# Side-chain replacements in an antibody Fv against a YlxR domain-containing protein

An arginine in a loop of the target distinguished this site, meeting both the heavy and light chains of the starting antibody Fv. The target was a YlxR domain-containing protein from a Chloroflexota bacterium.

Target sequence: MTKSRHIPLRSCIACGLKIPKRQLIRIVNTEQSSVTVDIVGREPGRGAYVCRSPNCWGQVFEKGILDRTFKQRISTKDLEPIRTYYQENVARQDS

Starting Fv: VH: EVKLEESGAELVRPGASVTLSCAASGYTFTDYYMHWVKQPPVGGLEWIGTLDPEFGDTAYNQNFKGRATLTADKSSSTAYMELRSLTSEDSAVYYCTRLPVPDDDDPENDYFDYWGQGTSVTVSS VL: DIQMTQSPSSLSASLGGKVTITCQSSQDIKKYVGWYQHKPGKGPRLLIHYSSKLGPDIPSRFSGSGSGRDYSFSISNLEPEDTATYYCLQLLGNSATFGAGTKLELK

Co-folded model of the target and the binder:
């Protein structure tokens, strides 16, 4: 018998909407001091959550949101893995 | 009962593409990530990538990035893997397998519990 | 990416005996390791997950232990059905990595 799943709520760092974390994309500052998308939810580190909306992702790429969230400077180069993920998985959603 | 039914064997020529399917039944399709694993004729198992069937998110092994595409059809509860630009090195058995979406209250739910029977792909001239 | 070094590559053992297989990861994987049995013509079968937890309906003669970078898997009271290839698998983060496998044959 399949056990019912409980998924906790998280707030989007861009718009503040509080929804189940499964509906959000987790960005993590890993223990190896890199910033990446945590797709399966098992990456250790400080996490931040973003809606799958292009509007929210546009705000993430504006300077300052991730810097404030992770309390460190996030360079354009450090954002490349996250920008690639967005372009491949969010911006390229169905056409 | 949980079941992952994979598509039938494929015989293809080098340079071609192939699309393998994995039809899921007996569970809520979107509660599990779908993963794909390669078993070459020599050597061990190699992970290919993962797909979130609810939202379409993917991650890939670097050895397959650019050549493999994972997709799913929620209405038919079927996951797909396309492999492009095939070479003889791609001759293998390919498995689909599922992984539960993480639950903060049950972090030990972290394993591939059901597997398909595998699809044999043979790439020959 | 996380590497998994599995040893030994092959084993021979007697019925009723015990074997131990090890995996070392290239970084701390927080016990996100499973052990899988693979027989020809079938999909792999989960035996142990989260370093030490038995999979569903798996006999307690299978066991696992370890933390950090060092993990072990054992089969006691070996039976003829245990002839198979065994893999460790890490599932930390966005990727997965199998060990190279250990072929177990019973005499």
């Amino acid at each position: 018998m399949t056990k019912s799943r409980h998924i906790p709520l998280r707030s989007c760092i861009a718009c503040g909407l509080k929804i189940p974390k499964r509906q959000l994309i987790r960005i993590v500052n890993t223990e190896q001091s890199s910033v990446t998308v945590d797709i399966v939810g098992r990456e250790p580190g400080r996490g931040a959550y973003v809606c799958r909306s292009p509007n929210c992702w546009g705000q993430v790429f504006e300077k300052g949101i991730l810097d404030r969230t992770f309390k460190q400077r996030i360079s354009t180069k450090d954002l490349e893995p996250i920008r690639t993920y967005y372009q491949e998985n969010v911006a390229r959603q169905d056409s | 009962e949980v079941k992952l039914e994979e598509s039938g064997a494929e015989l293809v020529r080098p340079g071609a593409s192939v699309t393998l399917s994995c039809a899921a039944s007996g569970y809520t399709f979107t509660d599990y990530y779908m993963h794909w694993v390669k078993q070459p004729p020599v050597g061990g198992l190699e992970w290919i990538g993962t797909l979130d069937p609810e939202f379409g998110d993917t991650a890939y092994n670097q050895n397959f990035k650019g050549r493999a595409t994972l997709t799913a059809d929620k209405s038919s509860s079927t996951a797909y893997m396309e492999l492009r630009s095939l070479t003889s090195e791609d001759s293998a058995v390919y498995y689909c397998t599922r992984l539960p979406v993480p639950d903060d209250d049950d972090p030990e739910n972290d394993y591939f519990d059901y597997w398909g029977q595998g699809t044999s792909v043979t790439v020959s001239s | 990416d996380i590497q998994m070094t599995q040893s030994p590559s092959s084993l021979s053992a007697s019925l009723g005996g015990k074997v131990t297989i090890t995996c070392q990861s290239s970084q701390d994987i927080k016990k996100y390791v499973g052990w899988y049995q693979h027989k020809p013509g079938k999909g792999p079968r989960l035996l142990i997950h989260y370093s030490s937890k038995l999979g569903p309906d798996i006999p307690s003669r299978f066991s696992g232990s370890g933390s950090g970078r060092d993990y072990s898997f054992s089969i006691s009271n070996l039976e003829p059905e245990d002839t198979a290839t065994y893999y460790c698998l890490q599932l930390l983060g966005n990727s997965a990595t199998f060990g190279a496998g250990t072929k177990l044959e019973l005499k």

All structures and changes in binding described here were computed, and none was measured. Binder residues are labelled heavy or light and numbered sequentially along each chain, not by an antibody convention; unlabelled residues are the target's. Each mutant was made from, and compared with, the best design so far, called the template.

## Heavy Tyr33 to Ala

Heavy Tyr33, in CDR-H1, rested against target Val40. With alanine there, predicted binding remained essentially unchanged, and the template was kept. Alanine made no lasting contact, but new salt bridges elsewhere, to Arg22 and Lys21, may have offset the missing ring.

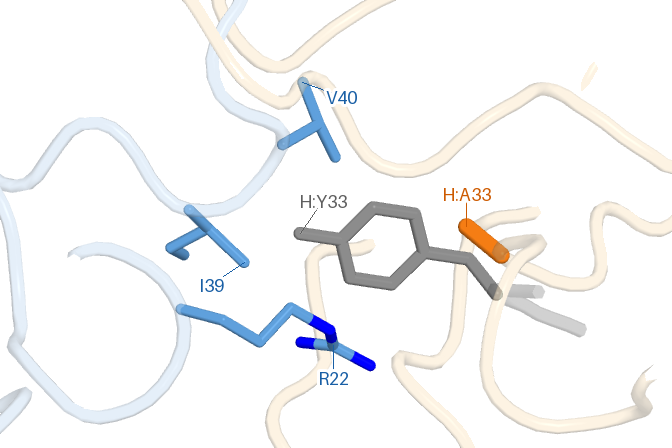
Heavy Tyr33 to Ala, with the old side chain gray, the new one orange and target Arg22, Ile39 and Val40 blue. These views use one predicted model apiece and draw its polar contacts as dashes; the text counts only contacts that most of the models share.

## Heavy Thr30 to Trp

Heavy Thr30, also in CDR-H1, hydrogen-bonded through its backbone to Arg22. Tryptophan, placed in the template, left modelled binding about where it was and was not adopted. The bond survived, presumably because it did not depend on the side chain.

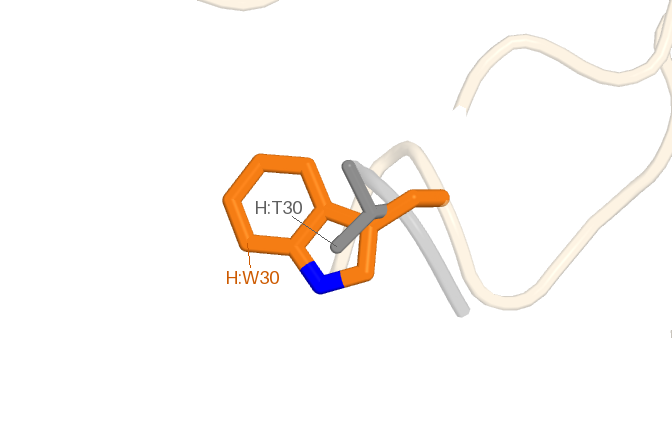
Heavy Thr30 to Trp, with no target residue near enough to be drawn.

## Heavy Asp57 to Tyr

In CDR-H2, heavy Asp57 formed a salt bridge with Arg52 and a hydrogen bond with Tyr85. The tyrosine mutant was predicted to bind far more weakly and was discarded. It could not be placed reliably on the target, plausibly because a bulky, neutral ring could not reproduce the charge pairing.

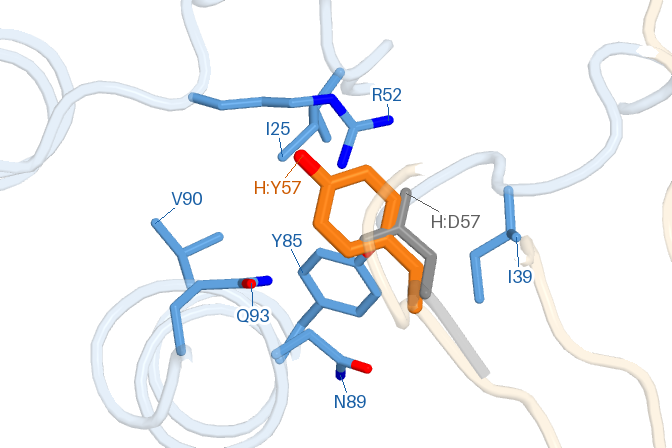
Heavy Asp57 to Tyr, superimposed on the template's pose, near target Ile39, Arg52, Tyr85 and Asn89.

## Heavy Leu99 to Arg

Heavy Leu99, in CDR-H3, only grazed Arg42. With arginine, computed engagement intensified, and this mutant became the template. The new side chain lay against Val40, although its charge approached that of Arg42. Heavy Pro107 and heavy Asp110 gained contacts with Arg42, while heavy Asn109 lost its bond there. The added packing may have outweighed the repulsion.

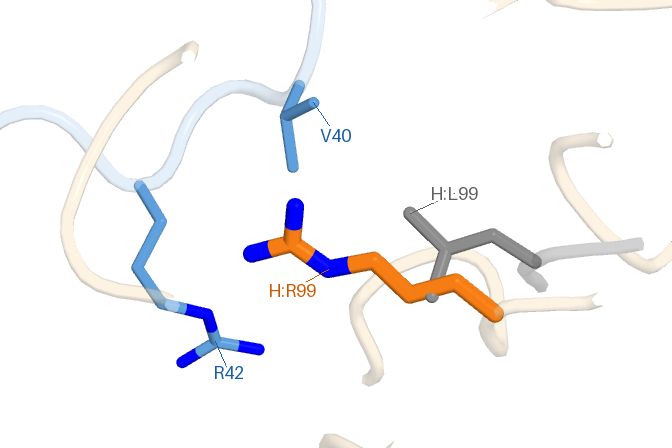
Heavy Leu99 to Arg, beside target Val40 and Arg42.

## Heavy Val101 to Tyr

Heavy Val101, in CDR-H3, leaned on Arg22. On replacement with tyrosine, predicted binding held roughly steady, so valine stayed. The ring met the same arginine, suggesting that the extra bulk found nothing further to grip.

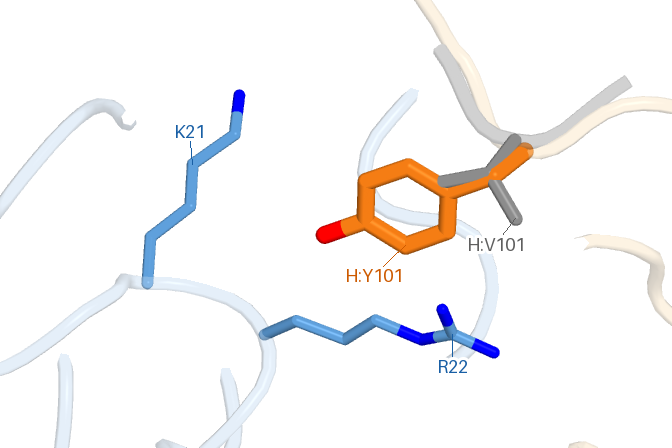
Heavy Val101 to Tyr, beside target Lys21 and Arg22.

## Light Gly93 to Pro

Light Gly93, in CDR-L3, lay at the margin of contact with Val40, Arg42 and Glu43. Proline shifted modelled binding sharply downward and was rejected. No dependable arrangement of the complex emerged. The faint original contacts did not explain this, but proline restricts the backbone and may have distorted the loop.

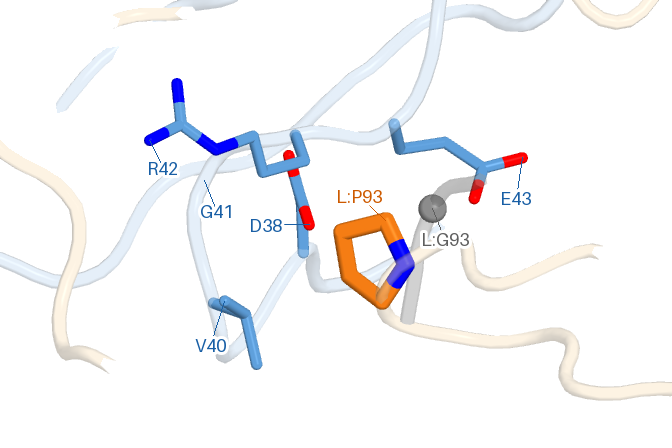
Light Gly93 to Pro, near target Asp38, Val40, Gly41, Arg42 and Glu43.

## Light Tyr32 to Leu

Light Tyr32, in CDR-L1, lay against Arg42 and hydrogen-bonded to it. The leucine mutant was expected to bind more weakly than the template and was set aside. Leucine made no persistent contact, and nearby light Lys30 lost its hold on Glu31 and Pro44. A flat ring bearing a hydroxyl probably suited the arginine better than a shorter, aliphatic group.

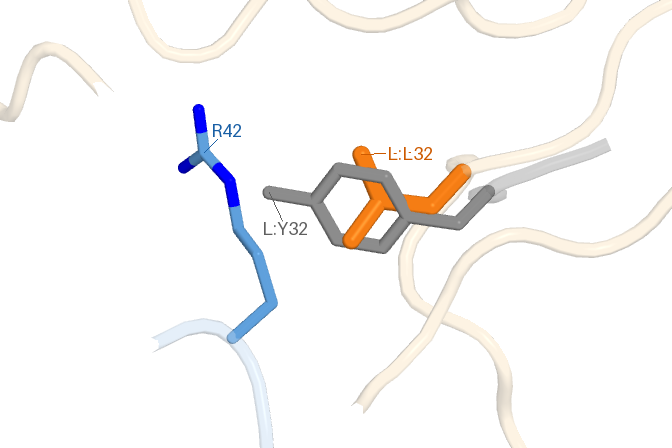
Light Tyr32 to Leu, beside target Arg42.

## Light Lys30 to Trp

Light Lys30, in CDR-L1, formed a salt bridge with Glu31 and touched Pro44. With tryptophan, predicted engagement faded severely, and lysine was retained. The modelled complex was too uncertain to assign contacts; lost charge pairing and added bulk were both plausible causes.

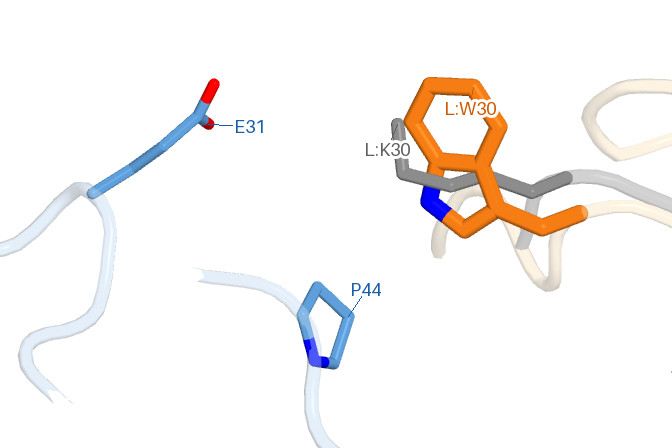
Light Lys30 to Trp, beside target Glu31 and Pro44.

## Heavy Phe55 to Asn

Heavy Phe55, in CDR-H2, nestled against Arg22, Gln23 and Arg52. With asparagine, computed binding deteriorated greatly, and the template stood. The Fv found no convincing position on the target. A small amide probably could not supply the broad face that the ring had offered these long side chains.

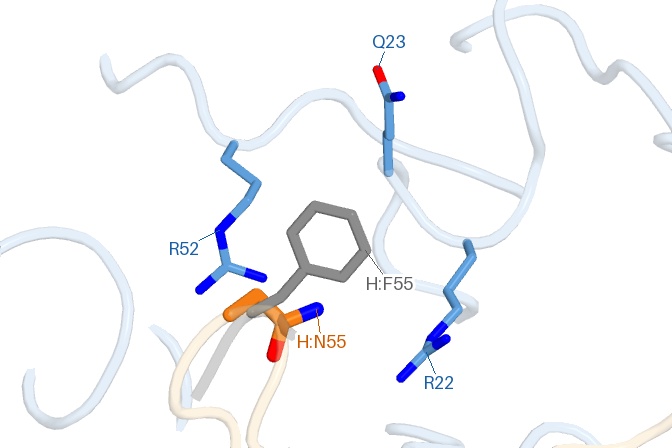
Heavy Phe55 to Asn, among target Arg22, Gln23 and Arg52.

## Heavy Phe55 to Asp

The same ring was next exchanged for aspartate, putting a negative charge by Arg22, Gln23 and Arg52. This replacement moved predicted binding far below the template's and was dropped. The complex was again unresolved. Complementary charge apparently could not substitute for aromatic packing here.

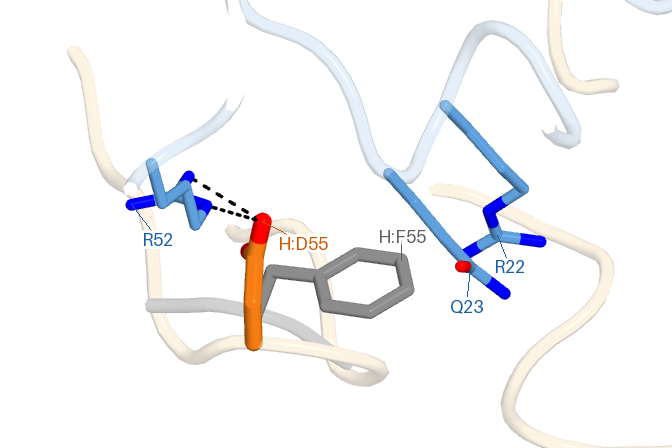
Heavy Phe55 to Asp, among target Arg22, Gln23 and Arg52.

## Heavy Phe55 to Ser and heavy Pro102 to Glu

Serine replaced heavy Phe55 beside Arg22, Gln23 and Arg52, while glutamate replaced heavy Pro102, a CDR-H3 residue touching Val40. The mutant was predicted to bind much more weakly, and neither change was kept. No reliable contacts could be read. Loss of the ring fitted the preceding results, but the glutamate's contribution could not be separated.

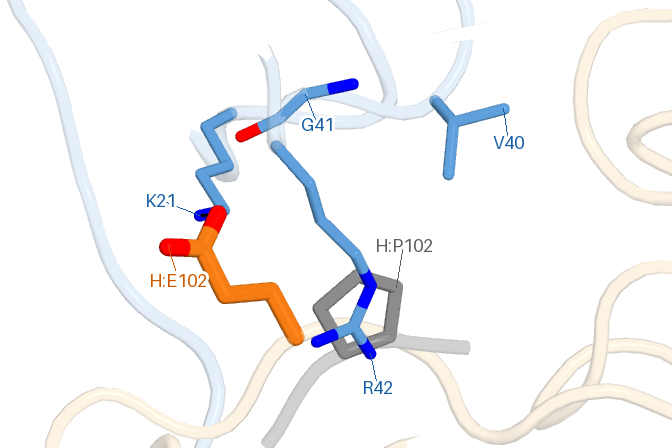
Heavy Pro102 to Glu, near target Lys21, Val40, Gly41 and Arg42.

## Heavy Asp57 to His and light Asn94 to Ser

Heavy Asp57 now touched Ile39 as well as bonding to Arg52 and Tyr85. Light Asn94, in CDR-L3, hydrogen-bonded to the backbone of Val37, Ile39 and Val40 and also contacted Asp38 and Glu43. With histidine and serine in their respective places, modelled engagement fell steeply, and the pair was rejected. No trustworthy geometry resulted. Losing the salt bridge, shortening the reach to the target backbone, or both could have been responsible.

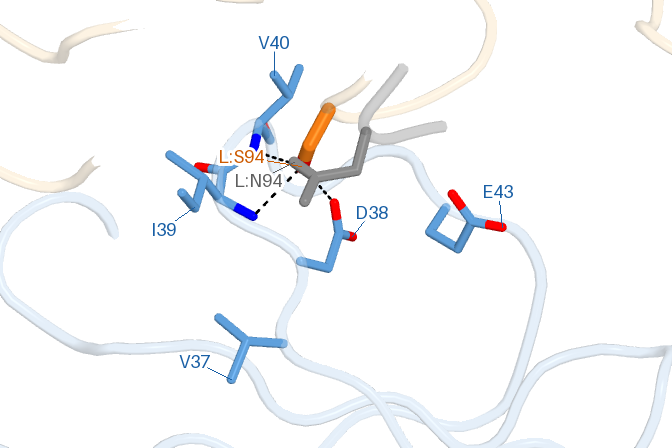
Light Asn94 to Ser, near target Val37, Asp38, Ile39, Val40 and Glu43.

## Heavy Pro102 to Asp

Heavy Pro102, which sat against Val40, was replaced on its own by aspartate. Predicted binding improved, and the mutant became the template. The aspartate formed a salt bridge with Lys21, which heavy Asp104 relinquished, and pressed against Arg42, which lost hydrogen bonds to heavy Pro107 and light Tyr32. CDR-H2 also gained contacts with Tyr85 and Asn89. A short acid probably suited these basic neighbours; any similar benefit from the earlier glutamate could have been masked by the loss of heavy Phe55.

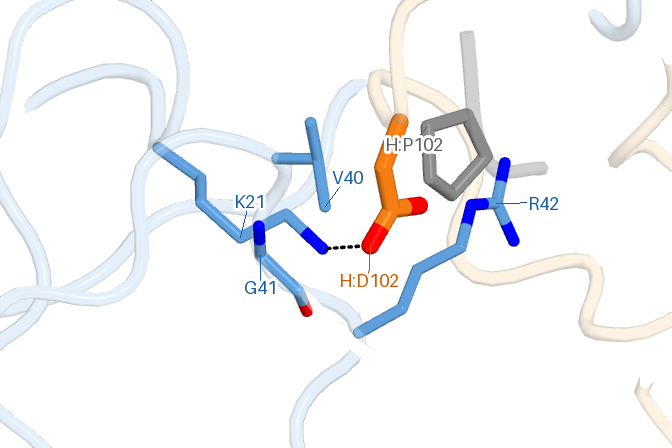
Heavy Pro102 to Asp, near target Lys21, Val40, Gly41 and Arg42.

## Heavy Asp110 to Asn and light Leu92 to Met

Heavy Asp110, in CDR-H3, lay against Arg42 and formed a salt bridge with it, while light Leu92, in CDR-L3, touched Pro44. Asparagine and methionine together shifted computed binding favorably and were carried forward. Each kept its predecessor's packing partner, the salt bridge disappeared, and light Tyr32 settled back against Arg42. Better packing around this loop may have compensated for the lost charge, although neither replacement could be credited alone.

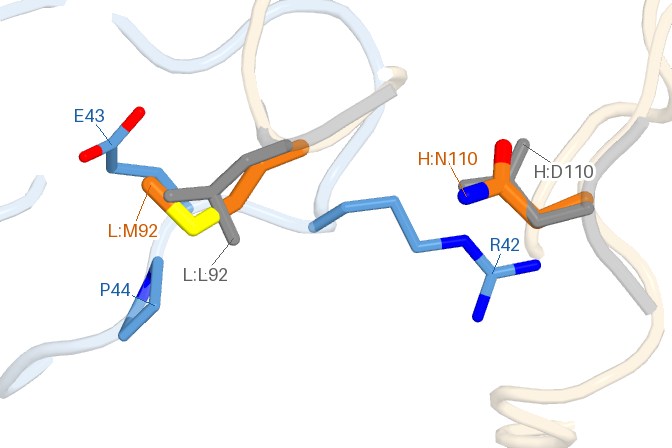
Light Leu92 to Met and heavy Asp110 to Asn, near target Arg42, Glu43 and Pro44.

## Light Leu91 to Phe

Light Leu91, in CDR-L3, made only glancing contact with Arg42. The phenylalanine mutant was expected to bind far more weakly and was not retained. Its ring reached Val40, but heavy Tyr33 lost a hydrogen bond to the Ile39 backbone, heavy Asp57 lost packing against Tyr85 and Asn89, and heavy Arg99 came near the like charge of Arg42. The larger side chain may have gained its contact by unsettling the wider interface.

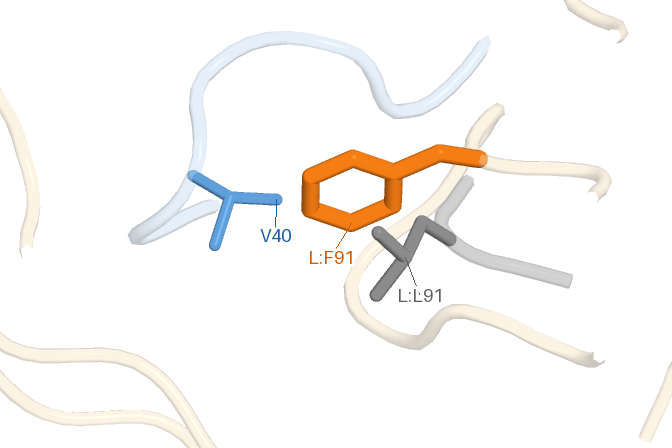
Light Leu91 to Phe, beside target Val40.

## The resulting design and the target's preferences

The best design combined heavy Leu99 to Arg, heavy Pro102 to Asp, heavy Asp110 to Asn and light Leu92 to Met. It was predicted to bind far better than the starting Fv, with a confidently modelled interface.

Final Fv: VH: EVKLEESGAELVRPGASVTLSCAASGYTFTDYYMHWVKQPPVGGLEWIGTLDPEFGDTAYNQNFKGRATLTADKSSSTAYMELRSLTSEDSAVYYCTRRPVDDDDDPENNYFDYWGQGTSVTVSS VL: DIQMTQSPSSLSASLGGKVTITCQSSQDIKKYVGWYQHKPGKGPRLLIHYSSKLGPDIPSRFSGSGSGRDYSFSISNLEPEDTATYYCLQLMGNSATFGAGTKLELK

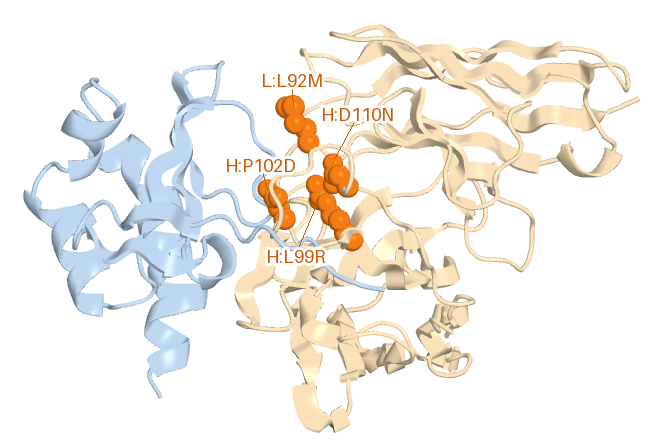
The whole final complex, with the target pale blue, the binder pale orange and side chains differing from the start as orange spheres.

The predictions favored a binder that met this largely basic site with both aromatic surfaces and well-placed acids. Heavy Phe55 supplied a ring against Arg22, Gln23 and Arg52, and light Tyr32 supplied another against Arg42. Aspartate was preferred at heavy position 57, facing Arg52, and at heavy position 102, which ultimately bridged Lys21 and Arg42. Lysine at light position 30 complemented Glu31, and arginine at heavy position 99 reached Val40. Heavy Asn110 and light Met92 were supported only as a pair, while light Asn94, whose amide bonded to the target backbone, was never varied alone.

The predictions argued against small polar residues at heavy position 55, bulky rings at heavy position 57 or light positions 30 and 91, leucine at light position 32, and proline in place of light Gly93. Heavy positions 30, 33 and 101 each tolerated the replacement tried, without benefit. Overall, they favored adding complementary charge where the existing aromatic packing on the target's arginines could be preserved.